# Shaping a minibinder against a DUF6950 family protein

The surface this binder covers combines one face of a helix with neighbouring strands and loops, mixing nonpolar side chains with polar and charged ones. It belongs to a bacterial DUF6950 family protein, possibly just one domain of it. All structures and outcomes here are computed predictions, untested by experiment.

Target sequence: MARLIDWQSRLTDYLIATARTPFRPGQQDCALWVAGAVAEMTGENPAPNADYSTIKAGLNVLKSLGFDDHVAFVAAHFEAVHPAFAQPGDIAVVAGDLDQSLGIVLGETVAVLKSSGWGHVPASTATQVFRV

Starting binder, 78 residues: SRKEKIIELIKKMLKIIWGEEADEEELEEAAENLYPLFKLNPNEFIKAMEKQRDKKKGGISDEEFETLRQRLKAIAQQ

Structure prediction before any mutation:
């Protein structure tokens, strides 16, 4: 997939529009939220088309497609780059307490979906980066 | 600081967009979270904020919002 000419405008619109959208598995979770950002930047949504309402059910959808988790799915669809070369719009993997989260690189920070909308963490916490 | 001035302007713009639905802590947190988008591309950020205001107001002009937009645009061009 390749970025649209106006990807910055589209990404910016998306991030502002979702600033207060709460986390809801199957509607707005970290994987679907990141997939929406990628869809804005490229015109194609990478997420599988499936109905689910829990995190566990979403994971089972990925396993039925042959992927161990959301990070494995991203790794199969996007080129990995060293985190030091992260660019705005890239997908980042950041460590959480219990699981890995996906985010969007903005520069020195990574935007990450949280319970009441998105927030940010230092880009230095990214363990993997994928070129969008 | 310049960063603090930018965040304050973003917060005031968000207050106009979201109105009485957002309290001061929510506005401050959101403005701090949006600041990196302004740094990334100030002109695209300003356009996107105006689009959000227009959706809320039905495209009705707001003199206070325009003043804030122009101040933020001026900072972006420094």
């Amino acid at each position: 997939m390749a970025r649209l000419i106006d990807w910055q405008s589209r990404l910016t619109d998306y991030l502002i529009a979702t600033a207060r959208t709460p986390f809801r598995p199957g509607q707005q979770d970290c994987a679907l939220w990141v997939a929406g950002a990628v869809a804005e930047m490229t015109g194609e949504n990478p997420a599988p088309n499936a109905d689910y309402s829990t995190i566990k059910a979403g994971l089972n959808v990925l396993k039925s497609l042959g992927f161990d988790d959301h990070v494995a799915f991203v790794a199969a669809h996007f080129e990995a780059v060293h985190p030091a070369f992260a660019q705005p719009g890239d997908i980042a993997v950041v460590a959480g307490d219990l699981d890995q989260s996906l985010g969007i690189v903005l520069g020195e920070t990574v935007a990450v979906l949280k319970s009441s909308g998105w927030g940010h963490v230092p880009a230095s916490t990214a363990t993997q980066v994928f070129r969008v | 600081s310049r960063k603090e001035k930018i965040i304050e302007l973003i917060k005031k713009m968000l207050k106009i967009i979201w109105g009485e639905e957002a309290d001061e802590e929510e506005l401050e947190e959101a403005a701090e979270n949006l600041y990196p988008l302004f740094k990334l591309n100030p002109n695209e950020f300003i356009k996107a904020m105006e689009k959000q205001r227009d959706k809320k107001k039905g495209g009705i002009s707001d003199e206070e919002f325009e003043t804030l937009r122009q101040r933020l645009k001026a900072i972006a061009q420094q």

Each mutant carries one swap in the binder and is compared with the baseline, the best design so far.

## 1. L34F

Q: In your opinion, does L34F push the binder's predicted affinity up or down?

A: Up. In the binder's second helix, leucine lies against the target's I16 and W118. Phenylalanine keeps both and reaches A19, while binder E29 gains a salt bridge to target K114. Either addition may help in this setting, without implying that a ring is essential. L34F joins the baseline.

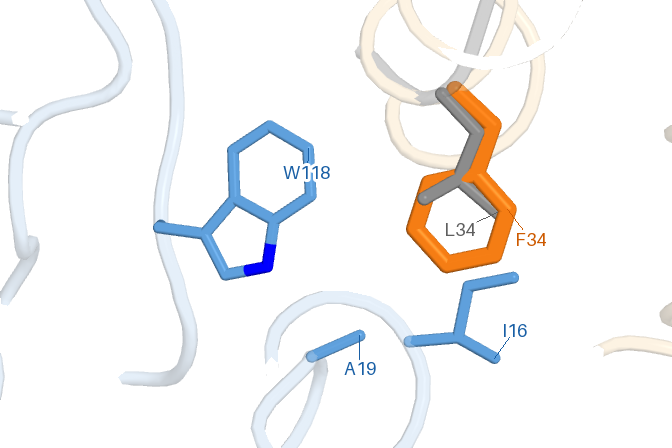
L34F beside target I16, A19 and W118, with the old side chain gray, the new one orange and target residues blue. These views use one predicted model apiece and draw its polar contacts as dashes; some don't hold up in repeat predictions, and the text doesn't count them.

## 2. W18E

Q: Does W18E bring about stronger predicted binding than the baseline's?

A: No, predicted binding weakens greatly. Tryptophan in the first helix covers target A19 and R20. Glutamate forms a salt bridge with R20 instead, but binder E21 loses its backbone hydrogen bond and salt bridge to that arginine, and the E29 bridge to target K114 disappears. An exposed charge pair probably cannot replace the ring's broad surface. W18 stays.

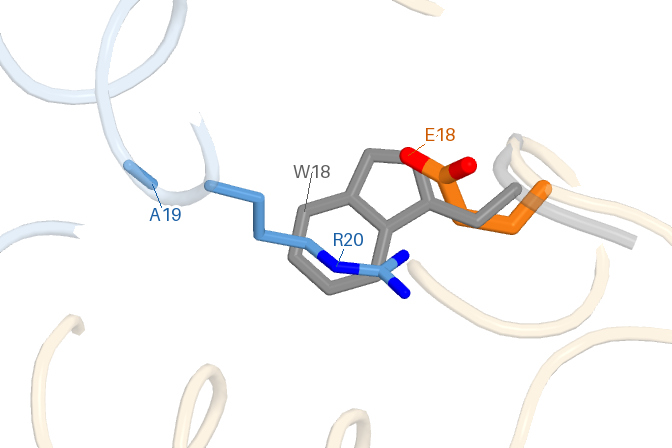
W18E with target A19 and R20.

## 3. L40I

Q: What consequence would you predict for target engagement from L40I?

A: Probably weaker engagement. Leucine, late in the second helix, rests against target P88, whereas isoleucine meets L106 instead. The two are equally large and nonpolar, so shape likely matters: isoleucine branches nearer the backbone and may reach the proline less easily. The baseline keeps L40.

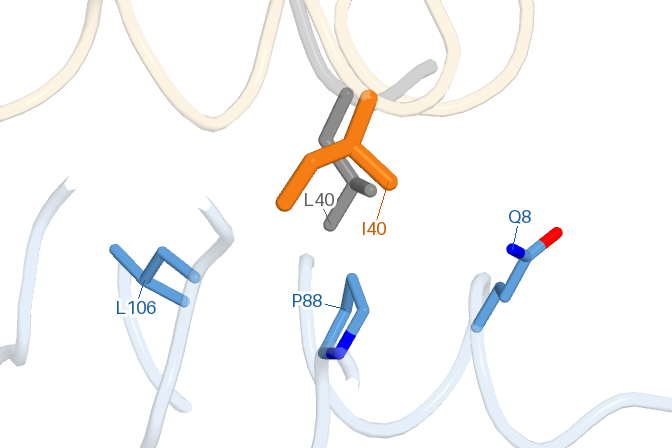
L40I with target Q8, P88 and L106.

## 4. E44I

Q: Does E44I give the binder better predicted affinity than the baseline has?

A: Yes, better affinity is predicted. Glutamate in the third helix touches and hydrogen-bonds to target S9. Isoleucine spreads across Q8, S9 and T12, whose carbon atoms offer nonpolar contact despite their polar tips. That wider fit seems to outweigh losing the S9 bond, along with hydrogen bonds from binder N41 to target Q8 and binder E21 to target R20. E44I is carried forward.

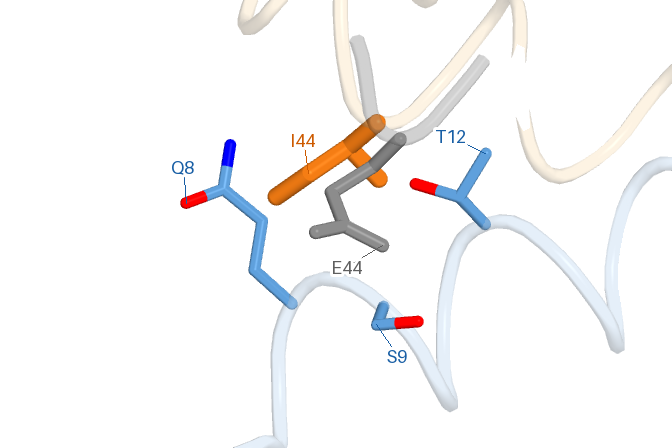
E44I with target Q8, S9 and T12.

## 5. I44K

Q: Is I44K expected to make this a weaker binder?

A: Yes, weaker in the prediction. Lysine still touches target Q8 and S9 and restores a hydrogen bond to S9, but gives up T12. Both charged residues tried here bond to S9 and trail isoleucine, suggesting that nonpolar coverage extending to T12 matters more. I44 remains.

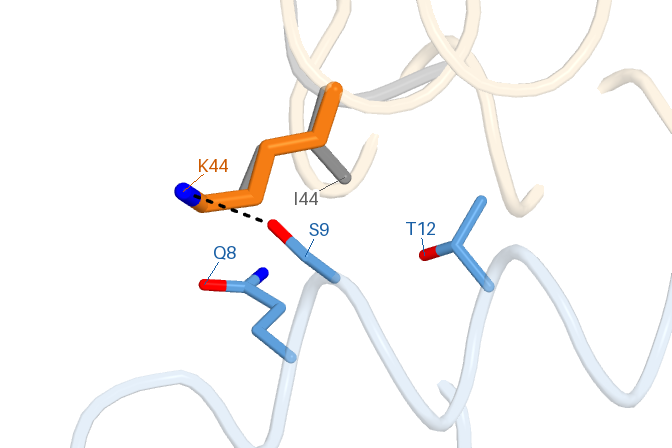
I44K with target Q8, S9 and T12.

## 6. K51R

Q: Would you expect K51R to move affinity up or down?

A: Neither direction, the model suggests. Lysine in the third helix leans against target D13 and forms a salt bridge with it. Arginine keeps the bridge and adds a hydrogen bond to target S9, which may gain little because water competes for the same groups. The baseline retains K51.

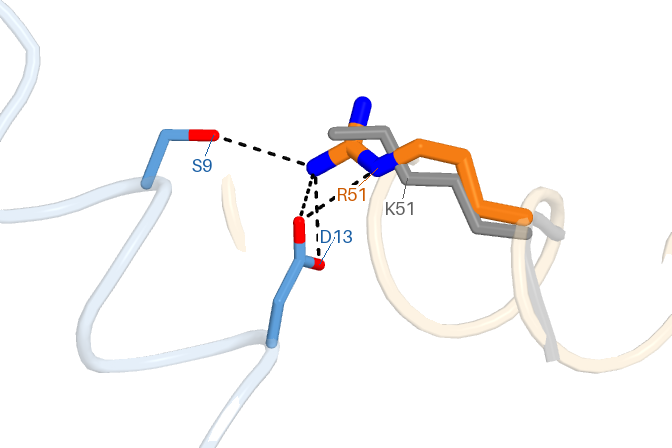
K51R with target S9 and D13.

## 7. K51H

Q: Does K51H lead to stronger computed binding?

A: No; computed binding roughly matches the baseline. Shorter and mostly uncharged, histidine loses the salt bridge and only grazes target D13, while binder A48 gains contact with target T12. Either the bridge contributes little or the new contact offsets its loss. The swap is not kept.

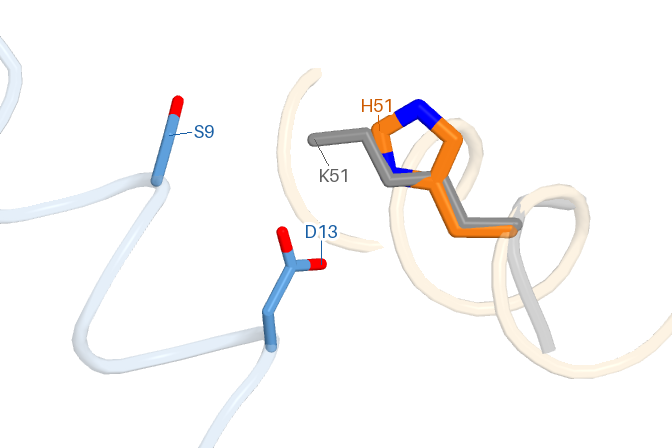
K51H with target S9 and D13.

## 8. M49F

Q: How do you predict M49F will affect target engagement?

A: Probably weaker engagement. Methionine and phenylalanine both meet target I16 from the third helix, so the contacts do not explain the drop. A rigid ring might fit less comfortably than a flexible chain. M49 stays.

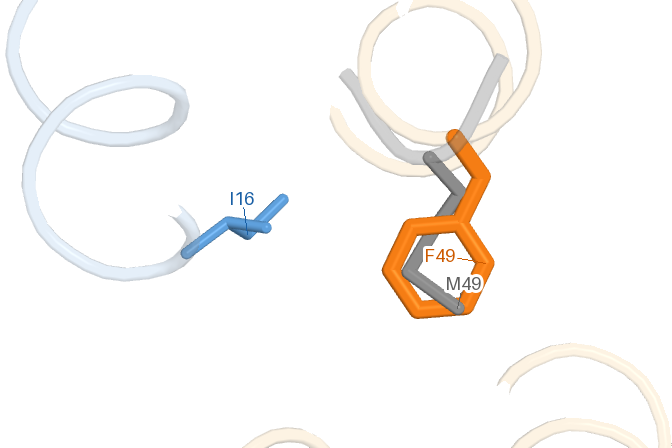
M49F with target I16.

## 9. P36Q

Q: Is P36Q predicted to give better affinity than the baseline?

A: Yes, better predicted affinity. Proline in the second helix only brushes target L106 and T109. Glutamine lies against T109 and H120 and hydrogen-bonds to T109. Nearby, binder L37 gains contact with target I16 as binder M49 loses it. The longer polar side chain plausibly suits these polar strand residues, and removing proline may also relax the helix. P36Q enters the baseline.

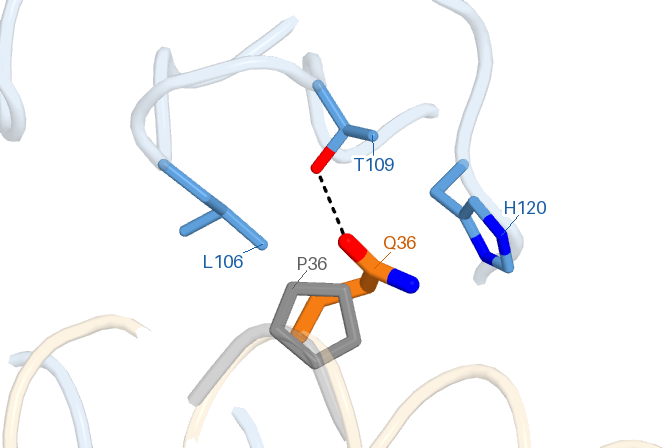
P36Q with target L106, T109 and H120.

## 10. A22S

Q: Does A22S weaken the binder's modelled hold on the target?

A: No, modelled binding is about unchanged. In the loop after the first helix, alanine and serine each make only glancing contact with target R20. Binder E21 regains its backbone hydrogen bond to R20, with no evident benefit. A22 is retained.

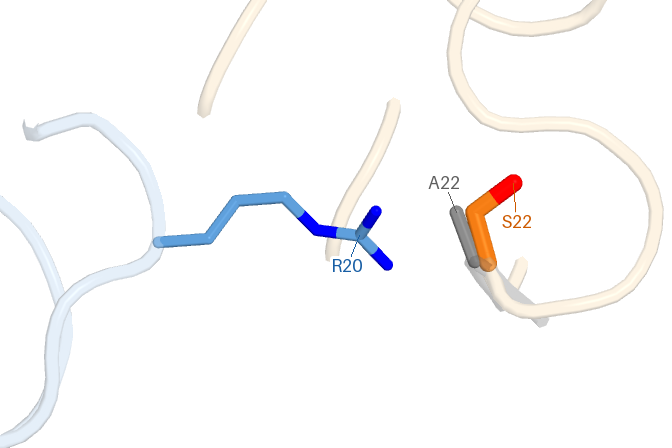
A22S with target R20.

## 11. F34L

Q: What is your view: does F34L send predicted affinity up or down?

A: Neither, it seems. Restoring leucine keeps target I16 and W118 but drops A19, and binder L37 loses target I16. Meanwhile binder Q36 gains a hydrogen bond to target H120, and binder A48 and M49 pick up target T12 and I16, respectively. These shifts may compensate, so phenylalanine's earlier advantage appears to depend on its surroundings. F34 stays in the baseline.

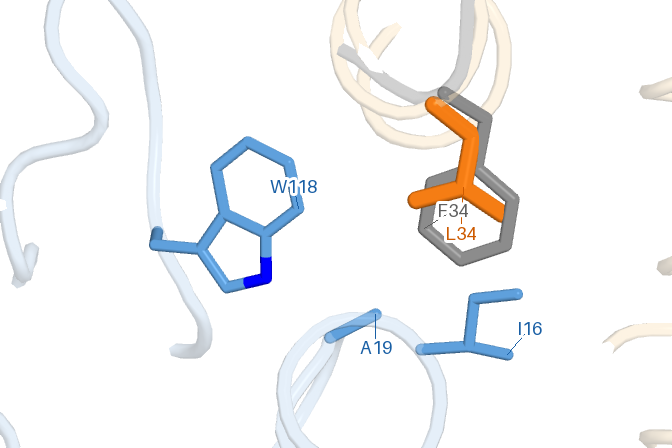
F34L with target I16, A19 and W118.

## 12. L14A

Q: Does L14A produce stronger predicted binding than the baseline shows?

A: Yes, stronger binding is predicted. Neither leucine nor alanine at this first-helix position makes lasting contact with the target. However, binder W18 trades target A19 for I16, binder A22 settles against target R20, and binder E21 recovers its backbone hydrogen bond to R20. The effect is presumably indirect, with the smaller side chain letting this region sit closer. L14A is carried forward.

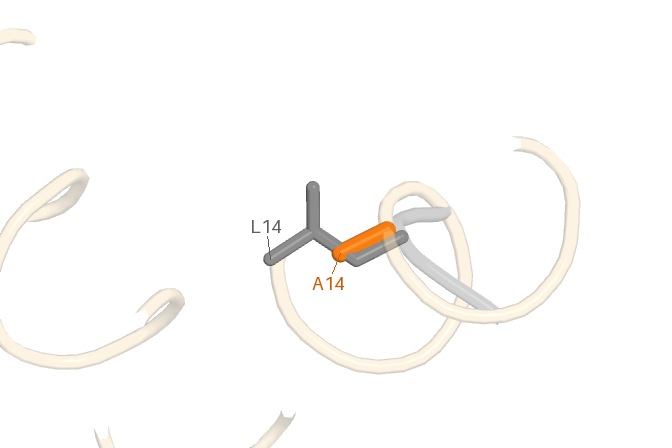
L14A, with no target residue close enough to be drawn.

## 13. Q52T

Q: What does Q52T do to predicted target engagement?

A: Probably little or nothing. Threonine in the third helix touches target I16, as glutamine does. Binder A22 loses contact with target R20, and binder A48 with target T12, at no apparent cost. Either side chain seems adequate beside I16, and Q52 remains.

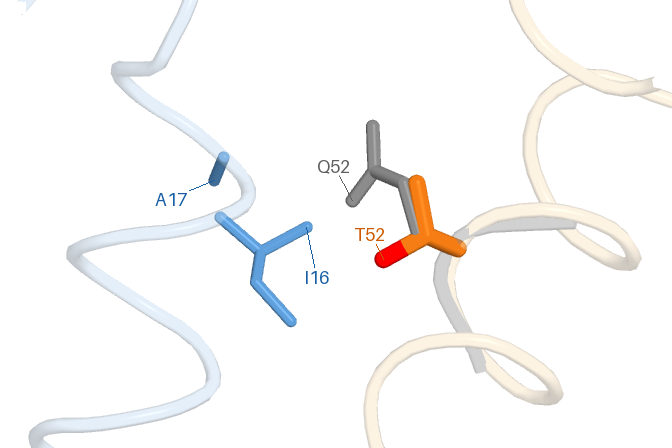
Q52T with target I16 and A17.

## 14. K51R

Q: With Q36 and A14 now present, does K51R give better computed affinity?

A: No, computed affinity is about equal. Arginine again preserves lysine's salt bridge to target D13 and adds a hydrogen bond to target S9. The repeated result suggests a tolerant position. The baseline keeps lysine.

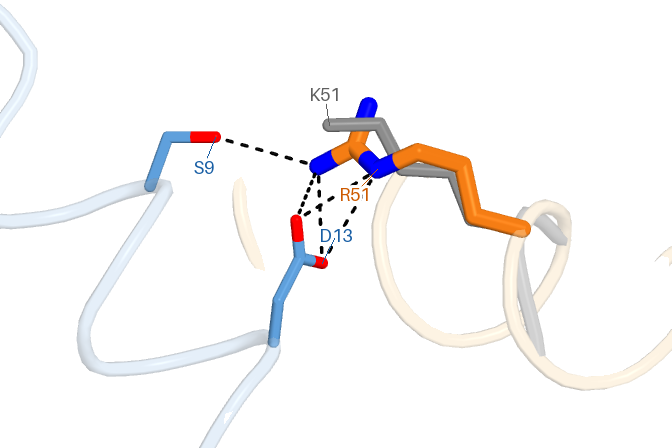
K51R with target S9 and D13.

## 15. A48S

Q: Does A48S make this a weaker binder in the prediction?

A: No, predicted binding is essentially unchanged. Alanine in the third helix sits against target T12 and D13. Serine keeps both and hydrogen-bonds to D13, a gain that may merely repay the cost of removing water from its hydroxyl. A48 stays.

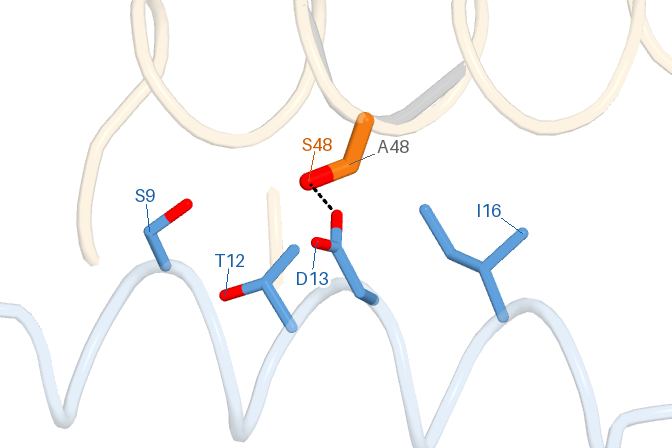
A48S with target S9, T12, D13 and I16.

## 16. E32Q

Q: Do you think E32Q shifts predicted affinity up or down?

A: Neither way, apparently. Glutamate and glutamine in the second helix both just skim target H120, so the charge here probably matters little. The swap is not adopted.

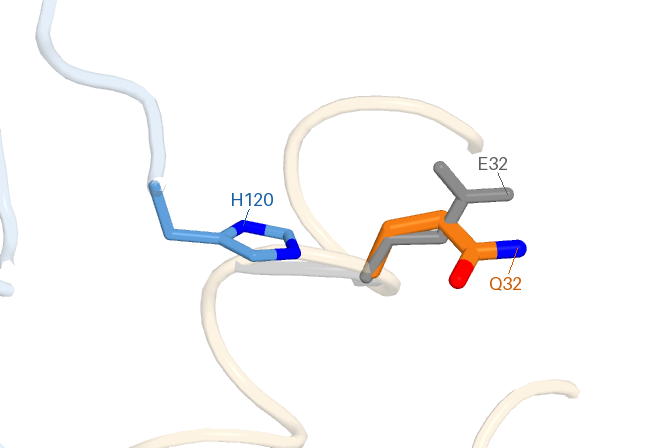
E32Q with target H120.

## The best design and what the target favors

The best design combines L14A, L34F, P36Q and E44I. It is predicted to bind far better than the starting binder, with a confidently modelled interface.

Final sequence: SRKEKIIELIKKMAKIIWGEEADEEELEEAAENFYQLFKLNPNIFIKAMEKQRDKKKGGISDEEFETLRQRLKAIAQQ

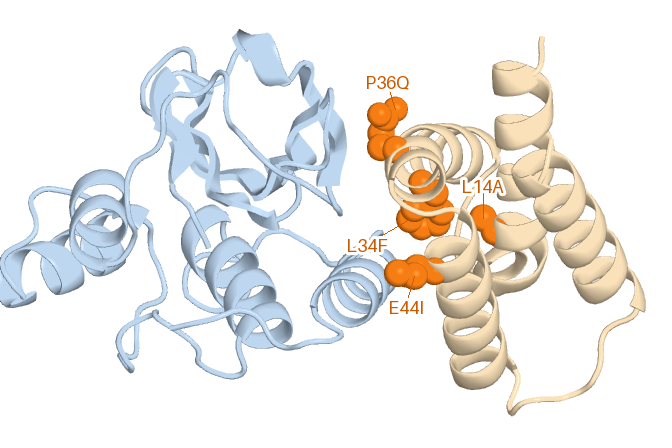
The whole final complex, with the target pale blue, the binder pale orange and side chains that differ from the start as orange spheres.

The predictions favor a nonpolar centre around the target's I16 and W118. Binder F34 and L37 touch both, and F45 and M49 add cover over I16. Leucine can also serve at 34 once its neighbours have changed. Around this centre, the models prefer binder tryptophan at 18 against target I16 and R20, leucine at 40 against target P88, and isoleucine at 44 across target Q8, S9 and T12. A small residue at binder position 14 seems to help indirectly.

Polar groups appear to suit the target's strands. Binder Q36 hydrogen-bonds to target T109 and H120, and binder N33, never varied, bonds to H120 and the W118 backbone. Binder positions 22, 32, 48, 51 and 52 tolerate the swaps tried, and extra hydrogen bonds from 48 or 51 bring no predicted gain.

Above all, the predictions argue against trading binder W18 for glutamate, even with a salt bridge on offer. They also disfavor charged residues at 44, isoleucine at 40 and phenylalanine at 49.